An antibody Fv against a pyrrolo-quinoline quinone repeat domain-containing protein

The target is a pyrrolo-quinoline quinone repeat domain-containing protein, or possibly one domain of it: MVDDTVYVGSYDNSVYALDAVTGMQRWHFETDGGVVSSPAVVDGTVYVGSFDNSVYALDAVTGTQQWRFETHDSVESSPAVVDGTVYIGSNDNYVYALDTATGKQQWCFETDDEVESSPAVVDGTVYVGSHDNSVYALGDGD

The starting binder is an antibody Fv: VH: EVQLVQSGPELKKPGASVKVSCKASGYTFTNYDMNWVRQAPGQGLEWMGWINTATGEPTYADDFKGRFVFSLDTSVSTAYLQISSLKAEDTAVYYCERESISSNWGQGTLVTVSS VL: DIQVTQSPSSLSASVGDRVTITCITSTDVFRQINWYQQKPGKVPKLLISGAKYLQPGVPSRFSGSGSGTDFTLTISSLQPEDVATYYCLQLIGIYYTFGQGTKVEIK

A model of the two together, with the target as the first chain:
Amino acid sequence: MVDDTVYVGSYDNSVYALDAVTGMQRWHFETDGGVVSSPAVVDGTVYVGSFDNSVYALDAVTGTQQWRFETHDSVESSPAVVDGTVYIGSNDNYVYALDTATGKQQWCFETDDEVESSPAVVDGTVYVGSHDNSVYALGDGD
Amino acid sequence: EVQLVQSGPELKKPGASVKVSCKASGYTFTNYDMNWVRQAPGQGLEWMGWINTATGEPTYADDFKGRFVFSLDTSVSTAYLQISSLKAEDTAVYYCERESISSNWGQGTLVTVSS
Amino acid sequence: DIQVTQSPSSLSASVGDRVTITCITSTDVFRQINWYQQKPGKVPKLLISGAKYLQPGVPSRFSGSGSGTDFTLTISSLQPEDVATYYCLQLIGIYYTFGQGTKVEIK
Repeated sequence: MVDDTVYVGSYDNSVYALDAVTGMQRWHFETDGGVVSSPAVVDGTVYVGSFDNSVYALDAVTGTQQWRFETHDSVESSPAVVDGTVYIGSNDNYVYALDTATGKQQWCFETDDEVESSPAVVDGTVYVGSHDNSVYALGDGD
Repeated sequence: EVQLVQSGPELKKPGASVKVSCKASGYTFTNYDMNWVRQAPGQGLEWMGWINTATGEPTYADDFKGRFVFSLDTSVSTAYLQISSLKAEDTAVYYCERESISSNWGQGTLVTVSS
Repeated sequence: DIQVTQSPSSLSASVGDRVTITCITSTDVFRQINWYQQKPGKVPKLLISGAKYLQPGVPSRFSGSGSGTDFTLTISSLQPEDVATYYCLQLIGIYYTFGQGTKVEIK
């Protein structure tokens, strides 16, 4: 059942869950801005950014909001979810690490320009590009 | 326009209960969590906790675990604060505040507890 | 819980003076600090979110700075309408903490 669902964001401000075989809508969730972020689906939760400046966690079956975290600008970055943490960039120039259960910030890192790229996580290190023409490797400690 | 309209002032005796309401309008109620903040007369702001308006899950600051209960009626976009076994030191203004970068506050509800 | 120490607890300054208010947290809150203004008899209002982001309609004489544990609210040229109590709030994680407030008065 979960394997037969496709999750997609839309410029019509919604996140859609569609049956992969029939294309029929299972649910949708409206945000206050366009959704260009590619949803990440982990452990029955859909994580996605929106042009309304927020990161949303939605129940994968029902589409109901589990939590919302607001940044200071649009979120175009697609989330990476690893070991209970959501990593996502924002056009407010920050990379955010959010707790998957609560959506509350664990840490953030400031770059010099918008963070539109999608993070990749390898061996506890978060790699992310910024419009400041740098790729950052972010890890514990140093 | 985001508005939070709280119930009117309450005068109570020690040992009674009170339920403060906070009716929201102008936005999707379940998309934003609700904070509760206390301010005793002449004192500073004290964060009491918050409730997830989508799930109904409350989180309480340590000093507010027990007699203080957050609840919701999402059908009327309303958050509630109930205080049981009222004490004189519960005399304060109680605010609801929508958790957002734009931050929106209710007008406050004065609860007075006196014998 | 994260302790938040605000200083000074009160100050008195002349119109036109530069005013600084500090907020120190017991642990790193990164930039998860909000600043609020409460004028006498009024409800609190958010001035600054995320340590440095001014709310719409807030005069440009207000600014915020800092990261980690050390944060500052600055009023570059104090005006009569700025008489208020100012609060910082740390909001990292699920438990928030207000500073005790700074009362600002005109001499």

Binder residues carry H: for the heavy chain or L: for the light chain, and are numbered sequentially along each. Target residues have no prefix. Every structure and outcome here reflects a computed view of the interface, not a laboratory measurement.

The site spans strands and loops. The heavy chain follows the target from Gln65 to His72, a stretch that includes Arg68 and Glu70. The light chain meets His72, Tyr94 and residues from Thr102 to Glu110. Both chains reach Lys104, a loop residue that forms a salt bridge with H:Glu99. Each trial edits the incumbent, the best design so far.

In the first trial, the binder is changed by H:tyrosine 32 to proline, and what follows for predicted binding is severe impairment. The tyrosine, in CDR-H1, lies against Arg68 and hydrogen-bonds to it. The proline variant cannot be placed reliably on the target. Proline restricts the backbone and lacks an amide hydrogen, so it may distort the loop. The tyrosine stays.

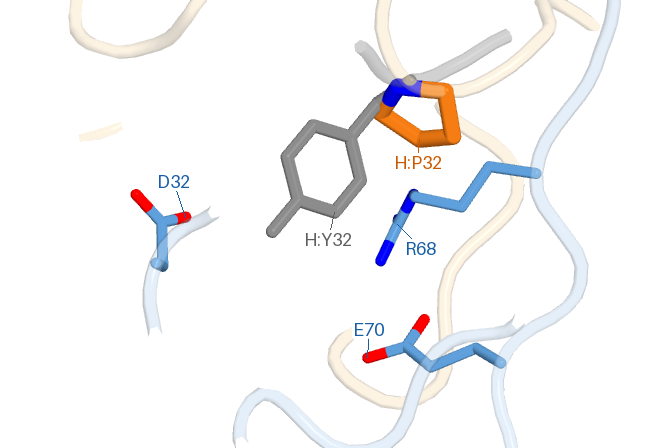
H:tyrosine 32 to proline, with the old side chain gray, the new one orange, and target residues Asp32, Arg68 and Glu70 blue. Only one of the repeated predictions is pictured each time, with dashes for its possible hydrogen bonds; the text follows the consensus of the predictions, so the two can differ.

The L:isoleucine 94 to alanine variant is predicted to bind neither more strongly nor more weakly than the incumbent. In CDR-L3, isoleucine rests on Thr102 and Lys104, whereas alanine only grazes Lys104. Elsewhere, H:Thr55 settles against Gln66 and L:Gly93 gains a backbone-to-backbone hydrogen bond with Gln105, which may offset the loss. The edit is not kept.

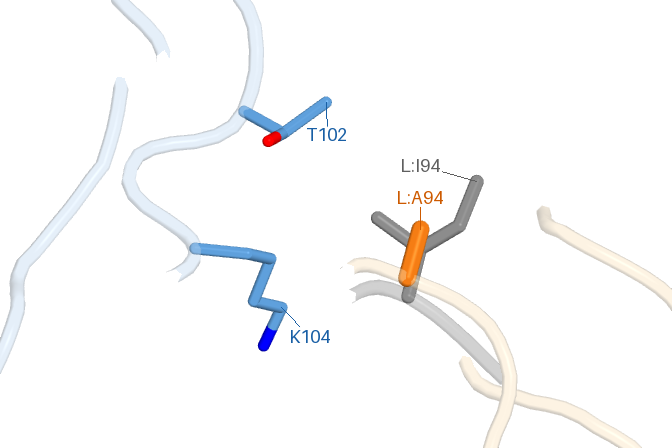
L:isoleucine 94 to alanine, beside Thr102 and Lys104.

The next trial, L:isoleucine 94 to glutamine, brings essentially no change in predicted binding. Glutamine retains the packing on Thr102 but not on Lys104, and H:Thr55 again meets Gln66. A branched hydrophobic side chain appears optional here, though the incumbent keeps its isoleucine.

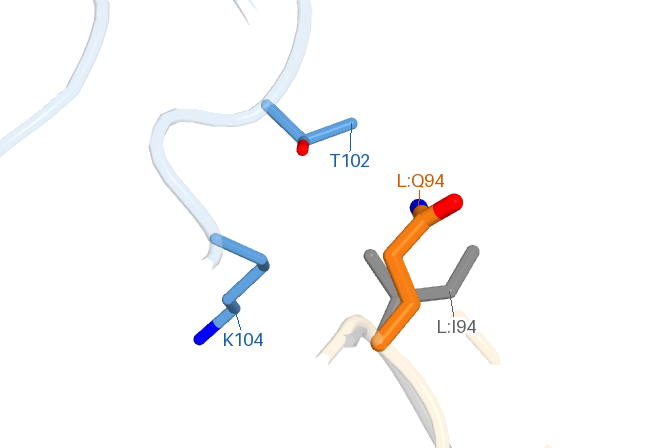
L:isoleucine 94 to glutamine, beside Thr102 and Lys104.

Changing L:glycine 93 to glutamate has no net effect on modelled binding. This CDR-L3 glycine only skims Lys104 and Gln105, and glutamate adds an equally faint contact with Gln106. The contact between H:Thr55 and Gln66 appears here too. The new carboxylate forms no salt bridge with Lys104, which may be why it brings no benefit. Glycine remains.

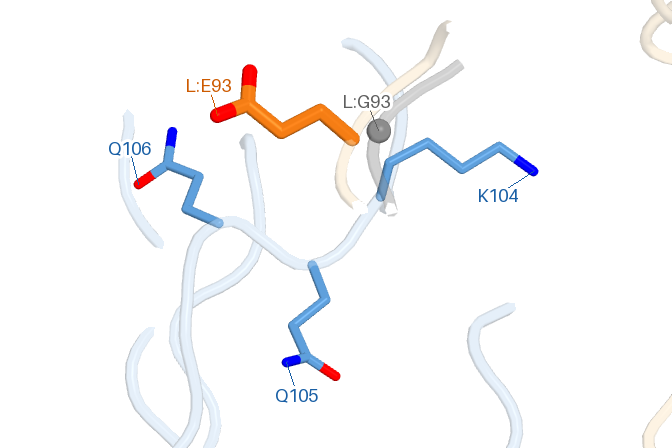
L:glycine 93 to glutamate, with Lys104, Gln105 and Gln106.

Built from the same incumbent, the L:tyrosine 96 to phenylalanine variant is the weaker binder in prediction. The CDR-L3 tyrosine hydrogen-bonds to Lys104, while phenylalanine, lacking the hydroxyl, hardly reaches it. A wholly nonpolar ring may be a poor neighbour for the charged amine. The edit is dropped.

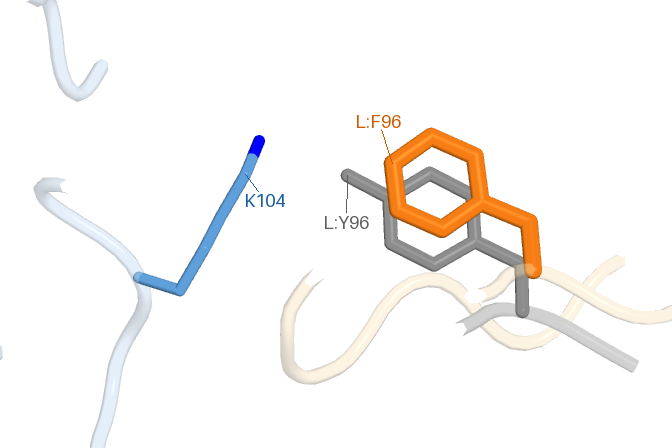
L:tyrosine 96 to phenylalanine, with Lys104.

The trial of H:asparagine 52 to arginine gives a predicted improvement on the incumbent. In CDR-H2, asparagine hydrogen-bonds to the backbone of Gln66, and the longer arginine reaches the backbone of Thr102 instead. L:Gly93 gains its backbone bond with Gln105, while H:Ala54 loses its packing on Gln65. Arginine also brings a positive charge close to Lys104, a cost that the new arrangement apparently outweighs. This variant becomes the incumbent.

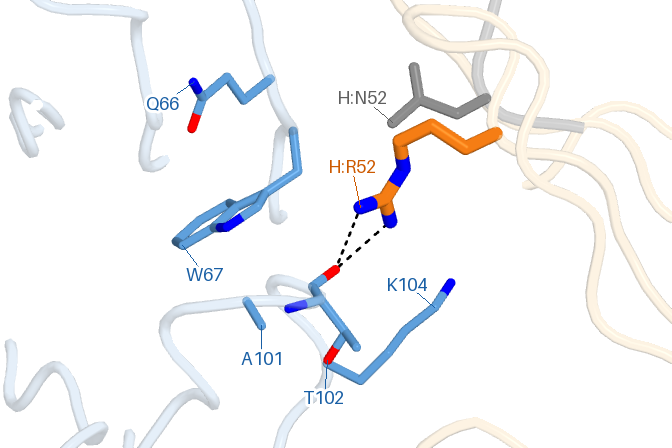
H:asparagine 52 to arginine, among Gln66, Trp67, Ala101, Thr102 and Lys104.

The binder is next changed by H:arginine 52 to histidine, and a large impairment of predicted binding follows. Where arginine bonds to the Thr102 backbone, the histidine variant yields no dependable bound structure from which to read contacts. Its short, rigid ring may suit neither the asparagine's bond nor the arginine's, but that is conjecture. Arginine stays.

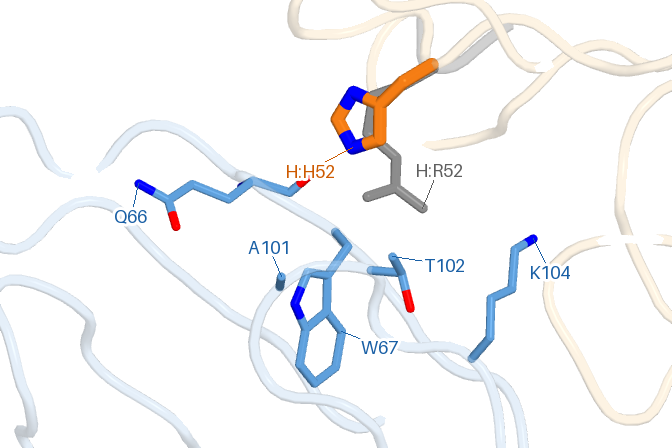
H:arginine 52 to histidine, laid onto the earlier design's pose, with Gln66, Trp67, Ala101, Thr102 and Lys104.

The H:tyrosine 32 to leucine variant is expected to bind about as well as the incumbent. Tyrosine's hydrogen bond and packing with Arg68 give way to glancing contacts with Arg68 and Glu70. Since these losses are tolerated, proline's earlier penalty more plausibly comes from its effect on the backbone. Leucine is not adopted.

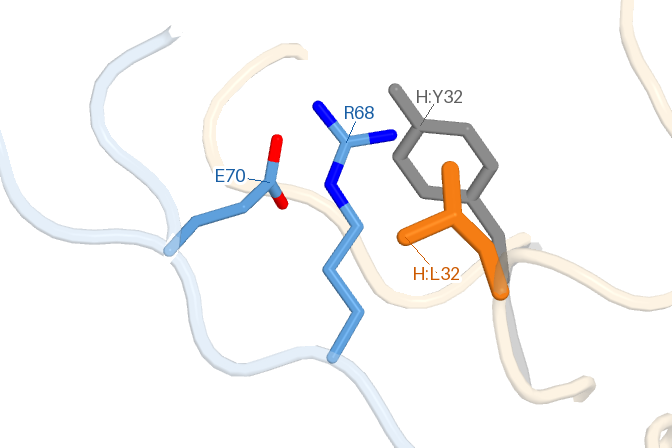
H:tyrosine 32 to leucine, near Arg68 and Glu70.

The edit L:glutamine 32 to histidine is a predicted regression from the incumbent. Both side chains, in CDR-L1, lie against Gln105, and histidine adds a hydrogen bond to it. The contacts do not explain the decline, and they show that an added bond need not mean a better design. Glutamine is retained.

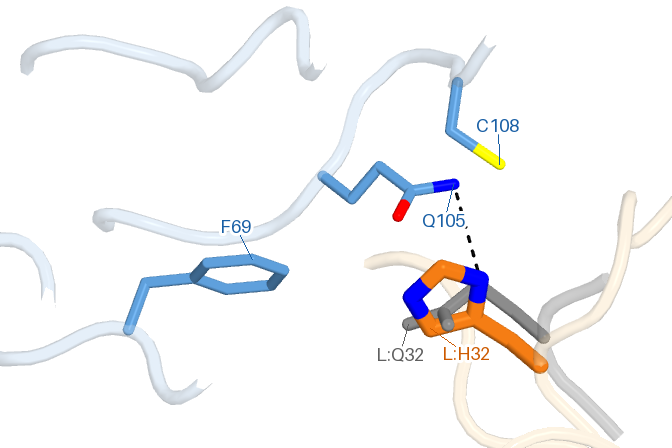
L:glutamine 32 to histidine, with Phe69, Gln105 and Cys108.

Changing L:serine 49 to glutamine has no net effect on computed binding. This framework position hydrogen-bonds to His72 with either residue, which suggests room for polar side chains of different lengths. Serine stays.

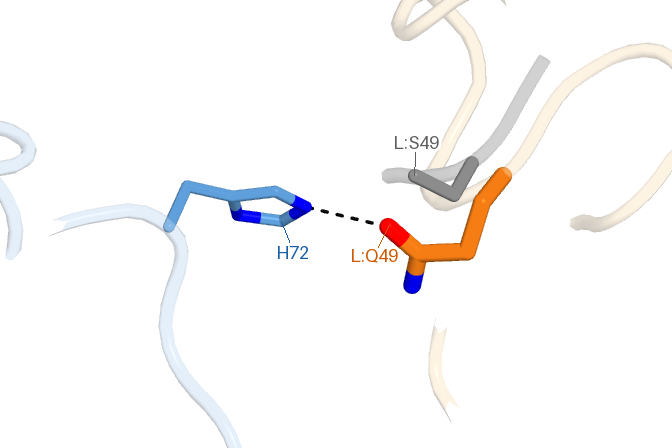
L:serine 49 to glutamine, beside His72.

The H:isoleucine 101 to threonine variant is modelled as neither the stronger nor the weaker binder. In CDR-H3, isoleucine covers Glu70, Thr71 and His72 and bonds to Glu70 through its backbone. Threonine preserves that bond and adds a side-chain bond to Glu70, but gives up Thr71, and H:Ser100 loses its own bond to Glu70. The exchange appears even, and the incumbent stands.

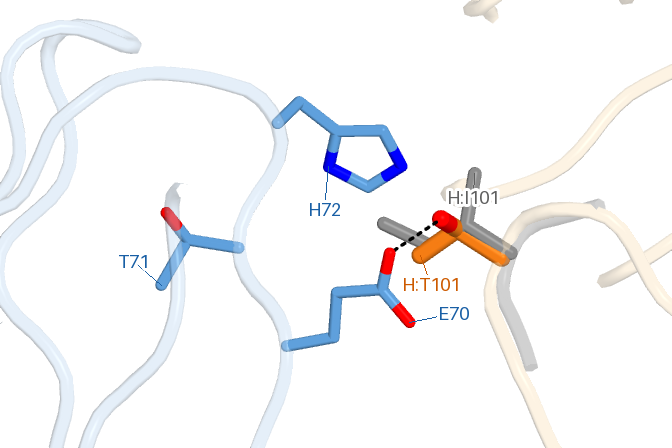
H:isoleucine 101 to threonine, against Glu70, Thr71 and His72.

The neighbouring edit, H:serine 100 to threonine, shows no appreciable predicted change from the incumbent. Each residue offers a hydroxyl and hydrogen-bonds to Glu70, and the extra methyl group seems to add little. Serine is kept.

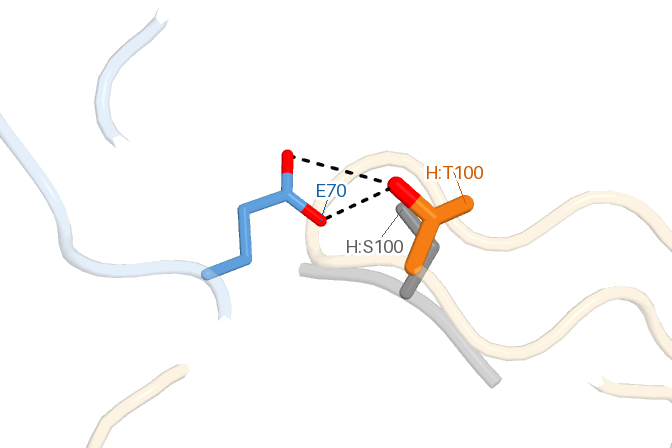
H:serine 100 to threonine, beside Glu70.

The binder is then changed by H:asparagine 31 to tyrosine, and what follows for predicted binding is enhancement. This CDR-H1 asparagine rests on Gln65 and bonds to it through the binder's backbone. Tyrosine keeps those contacts, lies against Phe29 and hydrogen-bonds to the backbone of Glu30. The backbone of L:Phe30 also gains a bond to Gln105. A large ring with a polar tip probably helps by reaching strand residues that asparagine leaves unused. The edit is carried forward.

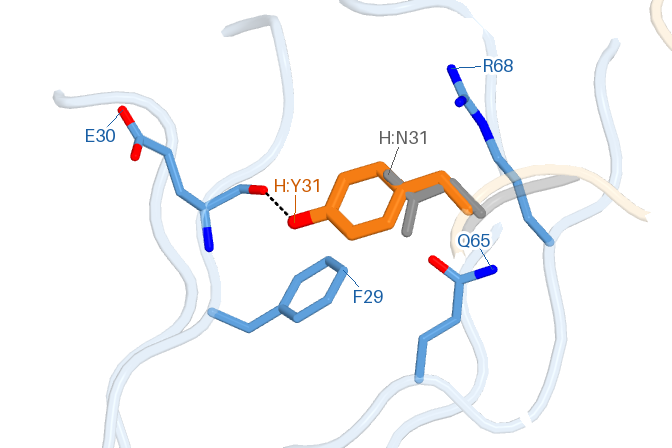
H:asparagine 31 to tyrosine, with Phe29, Glu30, Gln65 and Arg68.

Built from that new incumbent, the H:tyrosine 31 to arginine variant is predicted to be the stronger binder. Arginine preserves the hydrogen bonds to Glu30 and Gln65, but packs against Tyr56 and Arg68 in place of Phe29 and Gln65. It adds a salt bridge with Asp32 and a bond from its own backbone to Arg68. Meanwhile H:Tyr32 loses its bond to Arg68, and L:Gly93 its bond with Gln105. The gain plausibly comes from a side chain that keeps a long reach while answering an acidic residue with positive charge. This variant becomes the incumbent.

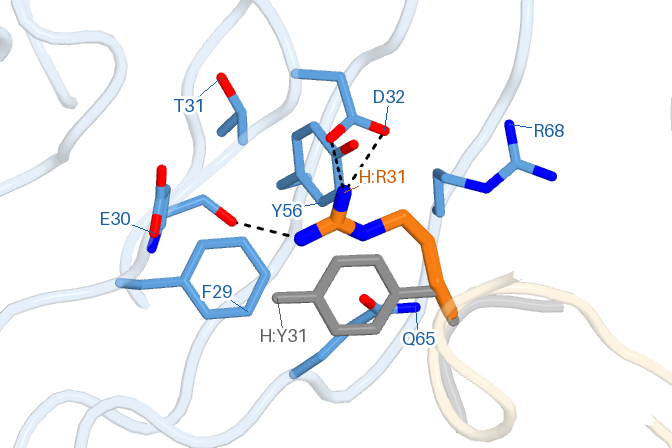
H:tyrosine 31 to arginine, among Phe29, Glu30, Asp32, Tyr56, Gln65 and Arg68.

The trial of H:tryptophan 50 to glutamate leaves predicted binding about level with the incumbent. The CDR-H2 indole lies against Lys104, and glutamate replaces that packing with a salt bridge. H:Arg52 shifts its packing from Trp67 to Thr102. Lysine has both a hydrocarbon stem and a charged tip, so either partner may serve. Tryptophan remains.

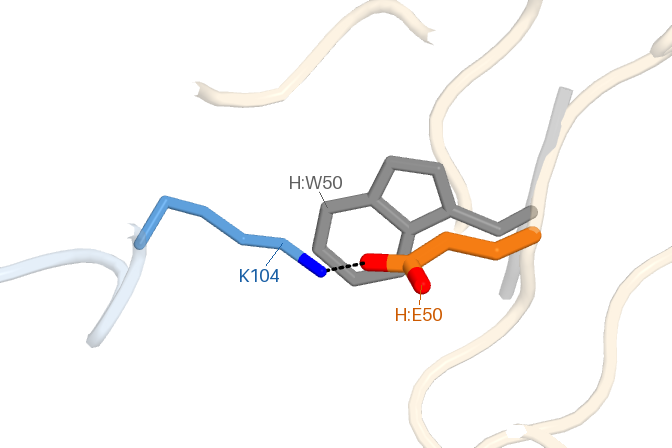
H:tryptophan 50 to glutamate, beside Lys104.

Changing L:tyrosine 96 to glutamate has no net effect on expected binding. The hydrogen bond to Lys104 disappears and glutamate finds no lasting target contact, but H:Arg52 no longer sits close to the like charge of Lys104. That relief, or simply a polar environment, may explain why glutamate is tolerated where phenylalanine is not. The edit is not kept.

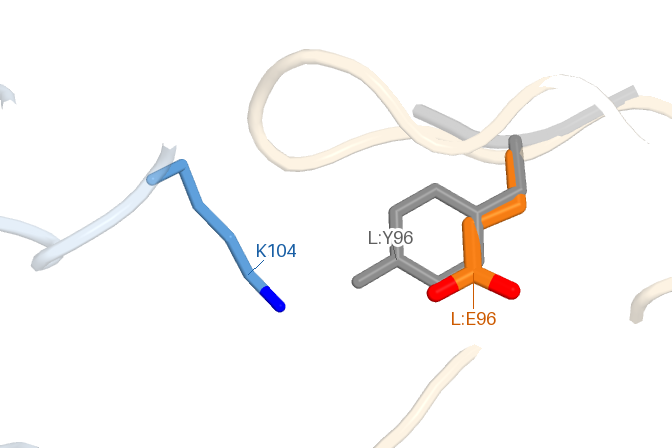
L:tyrosine 96 to glutamate, with Lys104.

The best design overall carries H:asparagine 31 to arginine and H:asparagine 52 to arginine. Its interface is modelled with confidence, and it is predicted to bind far better than the starting design: VH: EVQLVQSGPELKKPGASVKVSCKASGYTFTRYDMNWVRQAPGQGLEWMGWIRTATGEPTYADDFKGRFVFSLDTSVSTAYLQISSLKAEDTAVYYCERESISSNWGQGTLVTVSS VL: DIQVTQSPSSLSASVGDRVTITCITSTDVFRQINWYQQKPGKVPKLLISGAKYLQPGVPSRFSGSGSGTDFTLTISSLQPEDVATYYCLQLIGIYYTFGQGTKVEIK

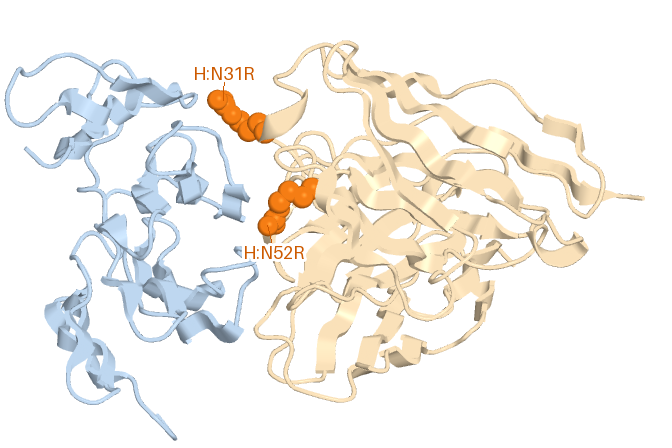
The final complex, with the target pale blue, the binder pale orange, and the changed side chains H:Arg31 and H:Arg52 as orange spheres.

For this target, the predictions favor long, hydrogen-bonding side chains at H:31 and H:52. At H:31, tyrosine improves on asparagine, and arginine does better still, reaching both the Glu30 backbone and Asp32. At H:52, arginine directed at the Thr102 backbone is preferred despite the nearby Lys104.

Around Lys104, the favored design keeps the salt bridge from H:Glu99, a position left untested. It accepts tryptophan or glutamate at H:50, and tyrosine or glutamate at L:96. Glu70 and His72 are served by a small hydroxyl residue at H:100, isoleucine or threonine at H:101, and a polar residue at L:49. The edits tried at L:93 and L:94 make little difference. The predictions argue against proline at H:32, histidine at H:52 or L:32, and phenylalanine at L:96. Broadly, they reward reaching new partners on the target more than rearranging contacts with those already engaged.